# Editing a minibinder against an HTH HARE-type domain protein

The target is an HTH HARE-type domain-containing protein from the Rhizobium/Agrobacterium group.

Target sequence: MLQPESALLQLVERLEERVREKEAELAEFERRAQEHIDALKEDLARNRKRIELFRNEITAMETEASPVRPFDFIPTARPTPAVPSDNTSDEASQSARIRAAARIILSETGRPMMQAEIQSEMKNRGIHIVSTRLIELIRAALRRGKEFKHIKNEGWTLVDEGDAQGK

Starting binder: SSEIEEEERRPMTPAERRIKRAIVRNISRIIDYTFDLLESGELEEEDAEDLIENGSDLLEVAKKSRSMKVIKMAGMIMVRLFRRARNR

Here is the predicted structure of the unmutated complex.
């Protein structure tokens, strides 16, 4: 013997639950959207500073003879170790170590990998690189290696030996 | 800018190609050295990361250009930015 009011109260309860679910969904979406907006603003600000930096350097080159020449600094010696807990692998630069690791990872995977995937796999293999912007450092290191090719929206892959340094 | 466009159209001489390779190599070596300074702590993390990012873009400019003026400017800017970062 259900009361008619009980059926309507159950309807109200279901509607209240639906509202709570939609409010939670909206709040989460707004949070994620704001995080994305903040990231874009930070990236824009950083790149605007880089634009001004390069414009200033170009102007300096155009307005006076610079005493600095392209070979006024040529790295020949590795930096002196500063931290006692440094990694024991000192045979190669950090950039070369990133390229060596990526080469092995990409060869074993046999498919293009995004920078974040390469970073995750390096971490899984215990390869530690000091940086809060490691994804950017991986990109910079791989761009200098002629054995790597970036495919838009797929990530990094190894070039075939016959295709090395095509362009 | 018209002068730079004309330089980009003509083939490079063997001497120009040799100089280009040397500058490109040196930019790459400075980037690698900056990676090492980041690891050793001899350069502040933000400064090293900025230098690596900016250097990577300069390297791409130098590699893709056939203008000796542009290539030399990229190499000079790389050295200037490196020295500025080390003096902070």
């Amino acid at each position: 013997m259900l009361q008619p009011e009980s059926a309507l109260l159950q309807l109200v309860e279901r509607l209240e639950e639906r509202v709570r679910e939609k409010e939670a969904e909206l709040a989460e979406f707004e949070r994620r959207a704001q995080e994305h907006i903040d990231a874009l603003k930070e990236d824009l600000a950083r790149n605007r500073k880089r634009i001004e930096l390069f414009r200033n350097e170009i102007t300096a080159m155009e307005t006076e003879a610079s005493p600095v020449r392209p070979f006024d600094f040529i790295p020949t010696a590795r930096p002196t170790p500063a931290v006692p807990s440094d990694n024991t692998s000192d045979e190669a630069s950090q950039s070369a170590r990133i390229r060596a690791a990526a080469r092995i990872i990409l060869s074993e995977t046999g498919r293009p990998m995004m920078q974040a995937e390469i970073q995750s796999e390096m971490k899984n293999r215990g390869i530690h690189i000091v940086s809060t912007r490691l994804i950017e450092l991986i990109r910079a290191a791989l761009r200098r290696g002629k054995e790597f090719k970036h495919i838009k929206n797929e990530g990094w892959t190894l070039v075939d030996e016959g295709d090395a340094q095509g362009k | 800018s018209s002068e730079i466009e004309e330089e980009e159209r003509r083939p490079m001489t063997p001497a120009e190609r040799r100089i280009k390779r040397a500058i490109v190599r040196n930019i790459s070596r400075i980037i690698d050295y900056t990676f090492d300074l980041l690891e050793s702590g001899e350069l502040e993390e933000e400064d090293a990361e900025d230098l690596i990012e900016n250097g990577s873009d300069l390297l791409e400019v130098a590699k893709k250009s056939r203008s000796m003026k542009v290539i030399k400017m990229a190499g000079m800017i790389m050295v200037r930015l490196f020295r500025r970062a080390r003096n902070r």

All structures and binding effects here are computed, not measured.

## Candidate 1: F35M and S56E

Together, F35M and S56E are predicted to be harmless but no help. The binder's Met35 keeps the phenylalanine's contacts with target Ala140 and Ala141 but gives up Gln94, Ser95 and Leu137. Its Glu56 forms a salt bridge with target Arg143, where serine makes a hydrogen bond. Gain and loss may cancel, and the starting design remains the current lead.

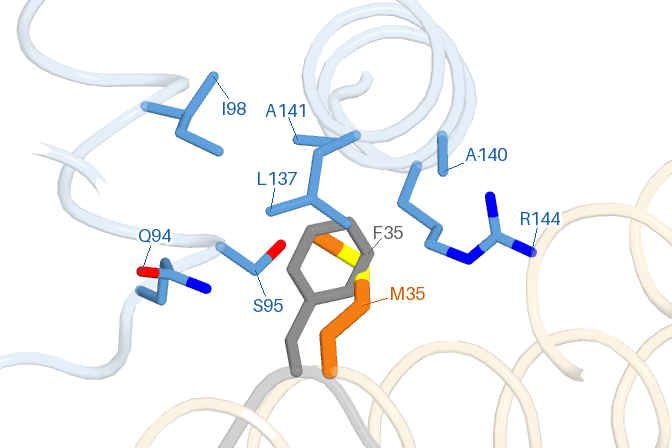
F35M near target Leu137, Ala140 and Ala141, with the old side chain gray, the new one orange and target residues blue. Throughout, dashed lines are the polar contacts of just the one model drawn; some don't hold up in repeat predictions, and the text doesn't count them.

## Candidate 2: E49D and R80M

The predicted effect of E49D with R80M is negative. The binder's shorter Asp49 still hydrogen-bonds to target Ser131 but loses the salt bridge to Arg133. Its Met80 rests against target Glu57 without the charge that lets arginine pair with it. Either missing salt bridge could explain the decline.

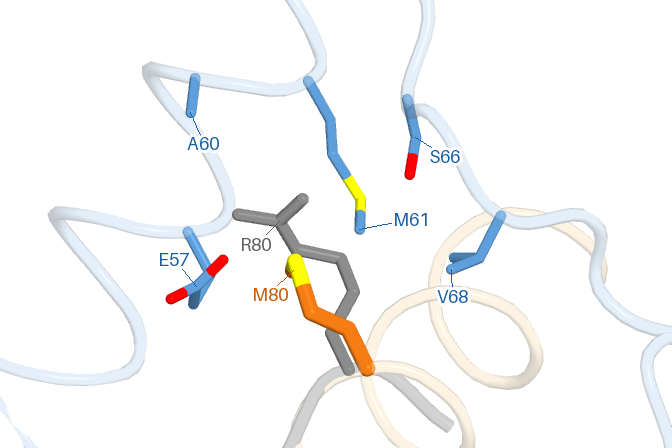
R80M beside target Glu57, Met61 and Val68.

## Candidate 3: E49K and E53K

Two charge reversals, E49K and E53K, are predicted to be harmful. In the current lead, both glutamates pair with target Arg133, and binder Glu53 also reaches target Arg46 and Arg50. With lysines, the binder shifts: its Lys49 meets target Ile104, and its Lys53 pairs with target Glu108 while lying near Arg50 and Arg125. Repulsion from the target's arginines plausibly drives the move.

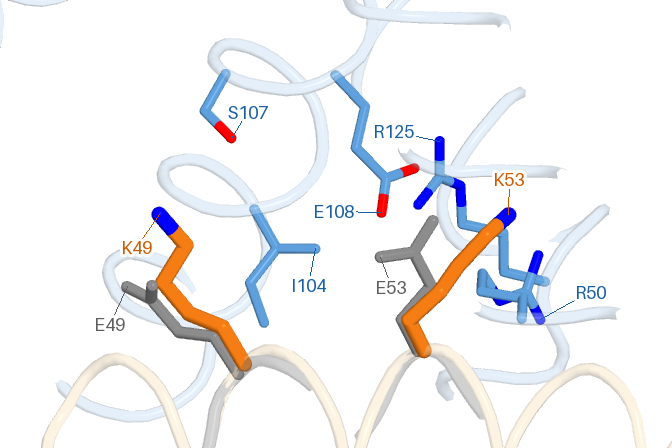
E53K and E49K near target Arg50, Ile104, Glu108 and Arg125, with the old binder overlaid on the new pose.

## Candidate 4: E45D and E49K

Combining E45D with E49K has a negative predicted effect. Binder position 45 only grazes the target with either acid. At binder position 49, lysine forfeits glutamate's hydrogen bond to target Ser131 and its salt bridge to Arg133, which makes that edit the likelier cause.

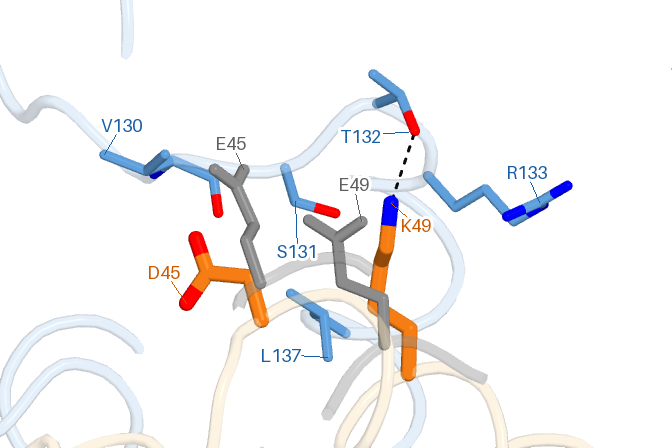
E49K and E45D beside the target loop from Val130 to Arg133.

## Candidate 5: F35M and E49L

F35M and E49L are predicted to be helpful. The binder's Leu49 trades glutamate's polar contacts for packing against target Arg133, Glu136 and Leu137. Its Met35 lies against target Ala140, Ala141 and Arg144, and that arginine switches partners from binder Asp32 to Asp36 and Glu39.

Leucine may suit this site because even the charged target residues have hydrocarbon stems to pack against. F35M brings no gain alongside S56E, which points toward E49L without isolating it. Both edits enter the current lead.

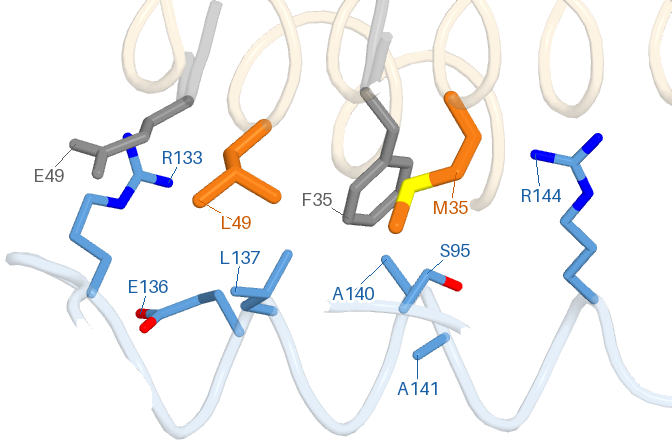
F35M and E49L with target Arg133, Glu136, Leu137, Ala140 and Arg144.

## Candidate 6: E46Q and D57M

For E46Q with D57M, the predicted effect is negative. The binder's Gln46 keeps a hydrogen bond to target Thr132 but loses the salt bridge to Arg133. Its Met57 merely leans on target Arg50, where aspartate pairs by charge. This basic patch seems to prefer acids to neutral substitutes.

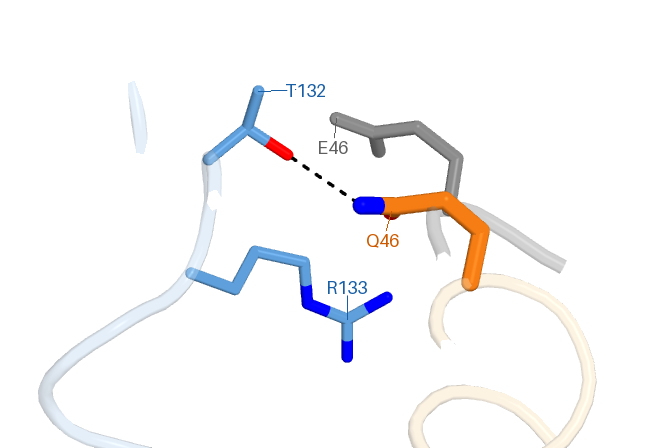
E46Q next to target Thr132 and Arg133.

## Candidate 7: D36R and R84A

D36R plus R84A is predicted to be very harmful. Two salt bridges disappear: binder Asp36 with target Arg144, and binder Arg84 with target Glu57. The new Arg36 only brushes target Thr80, and the alanine finds no lasting partner. Salt bridges gained elsewhere apparently cannot compensate.

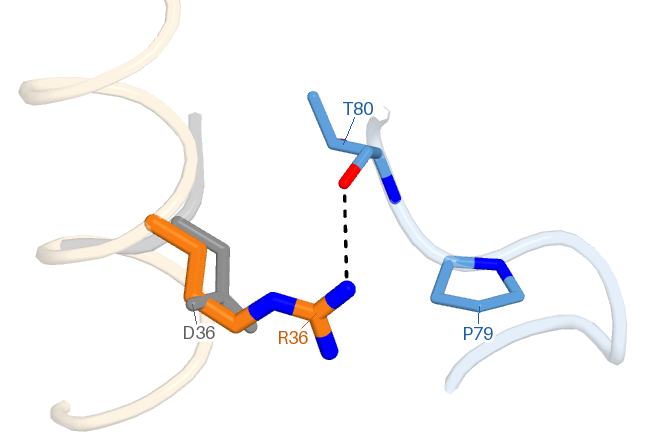
D36R near target Pro79 and Thr80, with the old binder overlaid on the new pose.

## Candidate 8: Y33E and V79I

Y33E and V79I have a negative predicted effect. In the current lead, binder Tyr33 covers target Phe73 and Pro75, while binder Val79 sits against target Val68 and Phe73. Both replacements make only glancing contact, and binder Asn26 loses its hydrogen bonds to this loop's backbone. Glutamate may be too polar for the greasy loop, or isoleucine may fit it poorly.

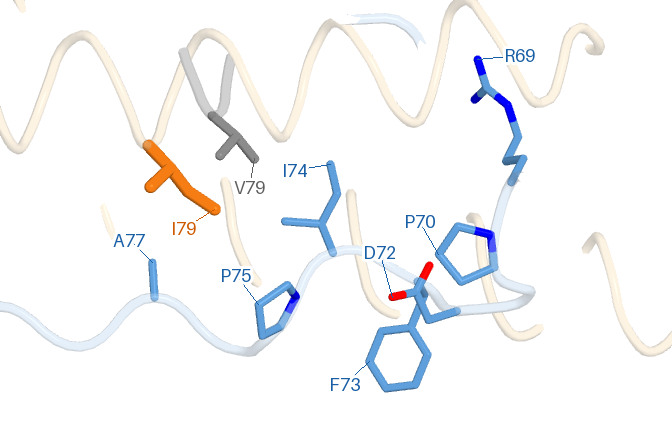
V79I by target Pro70, Phe73 and Pro75.

## Candidate 9: D32E and I77A

The pairing of D32E and I77A is predicted to be harmful. The binder's longer Glu32 gains a salt bridge to target Arg144, which aspartate hardly reaches. Its Ala77, however, touches target Met61 in place of isoleucine's partners, Phe54 and Glu57. The lost hydrophobic bulk may outweigh the added charge pair.

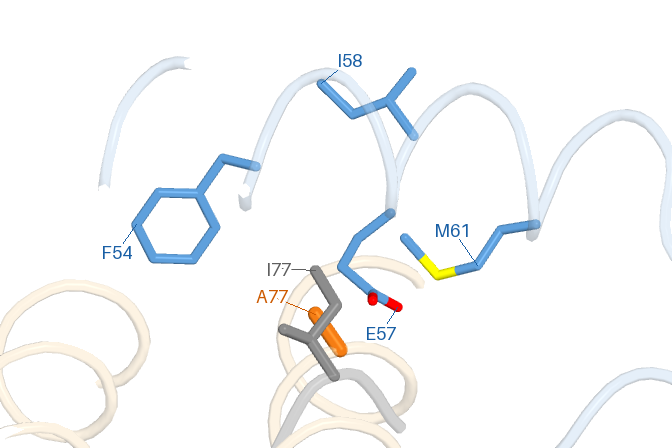
I77A among target Phe54, Glu57, Ile58 and Met61.

## Candidate 10: E45K and L81F

With E45K and L81F, the predicted effect is strongly negative. In the current lead, binder Glu45 hydrogen-bonds to target Ser131 and Thr132. Lysine's charged tip cannot accept such bonds, and it only skims the loop. The binder's Phe81 retains leucine's contacts with target Leu53 and Glu57 and adds Phe54. The contacts thus implicate the lysine, though the bulkier ring could also carry a cost.

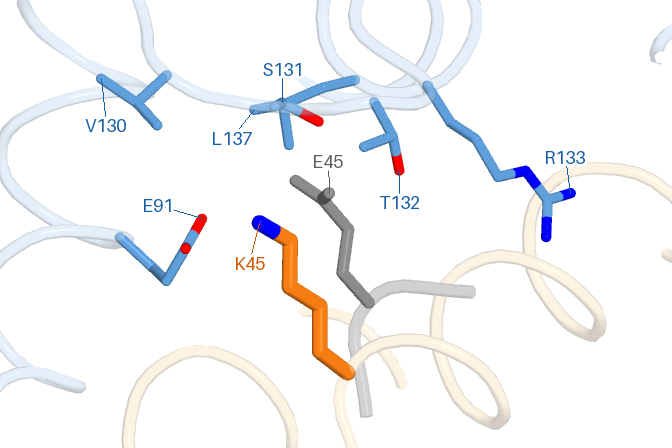
E45K near target Glu91, Val130, Ser131 and Thr132.

## Candidate 11: R29L and L49E

R29L, together with the reversion L49E, is predicted to be very harmful. Binder position 29 moves its contact from target Pro75 to Ile74. The restored Glu49 bonds with target Ser131, Thr132 and Arg133 but abandons leucine's packing on Glu136 and Leu137. This fits a preference for hydrophobic packing over polar bonds here, although R29L may share the blame.

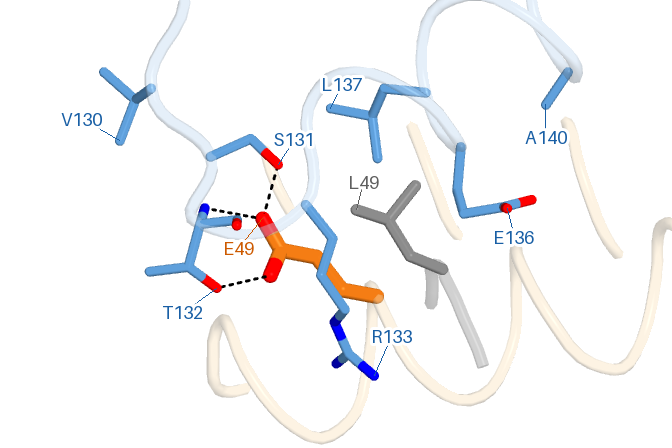
L49E with target Ser131, Thr132, Arg133, Glu136 and Leu137.

## Candidate 12: E39D and S56E

The predicted effect of E39D and S56E is positive. The binder's shorter Asp39 gives up a salt bridge to target Arg144, but settles against Ser93 and hydrogen-bonds to both the side chain and backbone of Ser95. Where binder Ser56 scarcely reaches target Arg143, glutamate bridges both Arg139 and Arg143.

S56E also appears in candidate 1 without a net gain, so its value may depend on its surroundings, or E39D may supply the benefit. Both edits join F35M and E49L in the current lead.

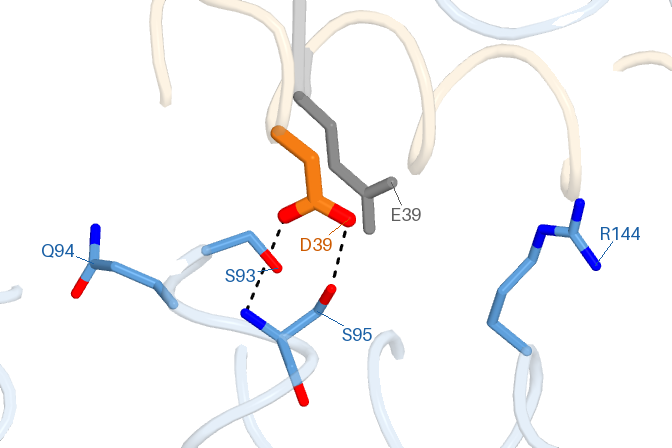
E39D beside target Ser93, Gln94, Ser95 and Arg144.

## Candidate 13: G75R and A85V

G75R and A85V have a neutral predicted effect. Neither binder position holds a stable contact in the current lead. Afterwards, the arginine just brushes target Phe71, Asp72 and Phe73, and the valine still has no partner. Both probably lie too far toward the edge to matter much, and neither edit is kept.

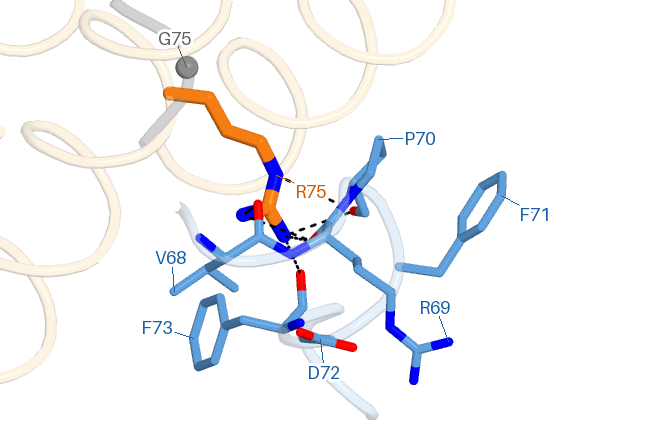
G75R near target Phe71, Asp72 and Phe73.

## Candidate 14: E45R and M76E

Making E45R and M76E is predicted to be very harmful. The binder's Arg45 rests on target Val130 and Ser131 without glutamate's hydrogen bond. Its Glu76 keeps methionine's contacts with target Met61 and Val68 but loses Arg69 and Pro70. Placing a charge in this largely nonpolar patch is probably costly, though either edit could contribute.

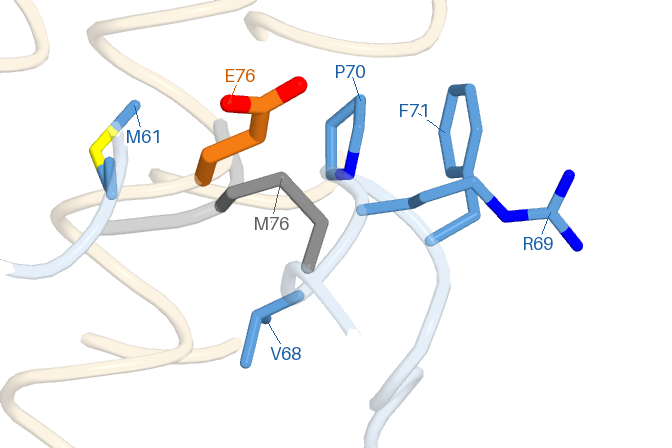
M76E among target Met61, Val68, Arg69 and Pro70.

## Candidate 15: I23S and E45Y

I23S with E45Y has a strongly negative predicted effect. Binder Ile23 sits against target Phe71, a contact that the small, polar serine loses. The binder's Tyr45 preserves glutamate's interactions with target Ser131 and adds a hydrogen bond to the Thr132 backbone, so its contacts do not explain the drop. The missing isoleucine may, along with contacts lost at target Arg143.

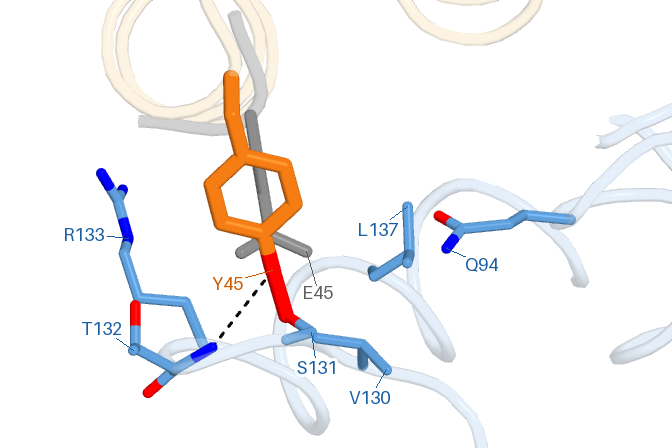
E45Y beside target Ser131, Thr132 and Arg133.

## The design with F35M, E39D, E49L and S56E

Candidate 12 is the best design overall, with predicted binding far better than that of the starting binder and a confidently modelled interface.

Final binder: SSEIEEEERRPMTPAERRIKRAIVRNISRIIDYTMDLLDSGELEEEDALDLIENGEDLLEVAKKSRSMKVIKMAGMIMVRLFRRARNR

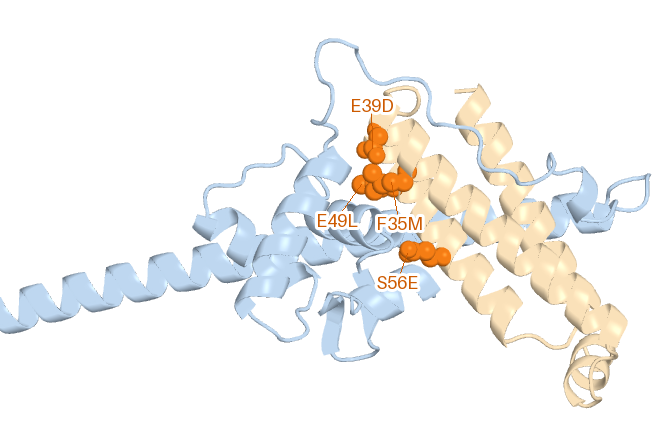
The whole final complex, with the target pale blue, the binder pale orange and the side chains of F35M, E39D, E49L and S56E as orange spheres.

## What this target wants from a binder

The predictions favor acids facing the target's arginines. Binder Glu46, Asp50, Glu53 and Asp57 serve the patch formed by target Arg46, Arg50 and Arg133, while binder Asp32, Asp36 and Glu56 serve target Arg139, Arg143 and Arg144. Around target Glu57 the preference reverses, and binder Arg80 and Arg84 supply positive charge. Hydrogen-bonding acids at binder positions 39 and 45 suit target Ser95 and Ser131, respectively.

The predictions also favor sizeable hydrophobic side chains among these charges. Binder Leu49 and Met35 cover the target stretch from Arg133 to Arg144. Binder Ile77 and Leu81 cover the target helix around Phe54, and binder Met76 and Ile23 meet the target loop from Val68 to Phe71.

Because the edits come in pairs, lessons about single positions remain inferences. Still, the predictions argue against neutralizing or reversing the charges named above, and against making binder positions 23, 33, 76 or 77 small or charged. Every candidate that replaces binder Glu45 also fares worse. Finally, a nearby target arginine does not always call for an acid: at binder position 49, the favored designs carry leucine.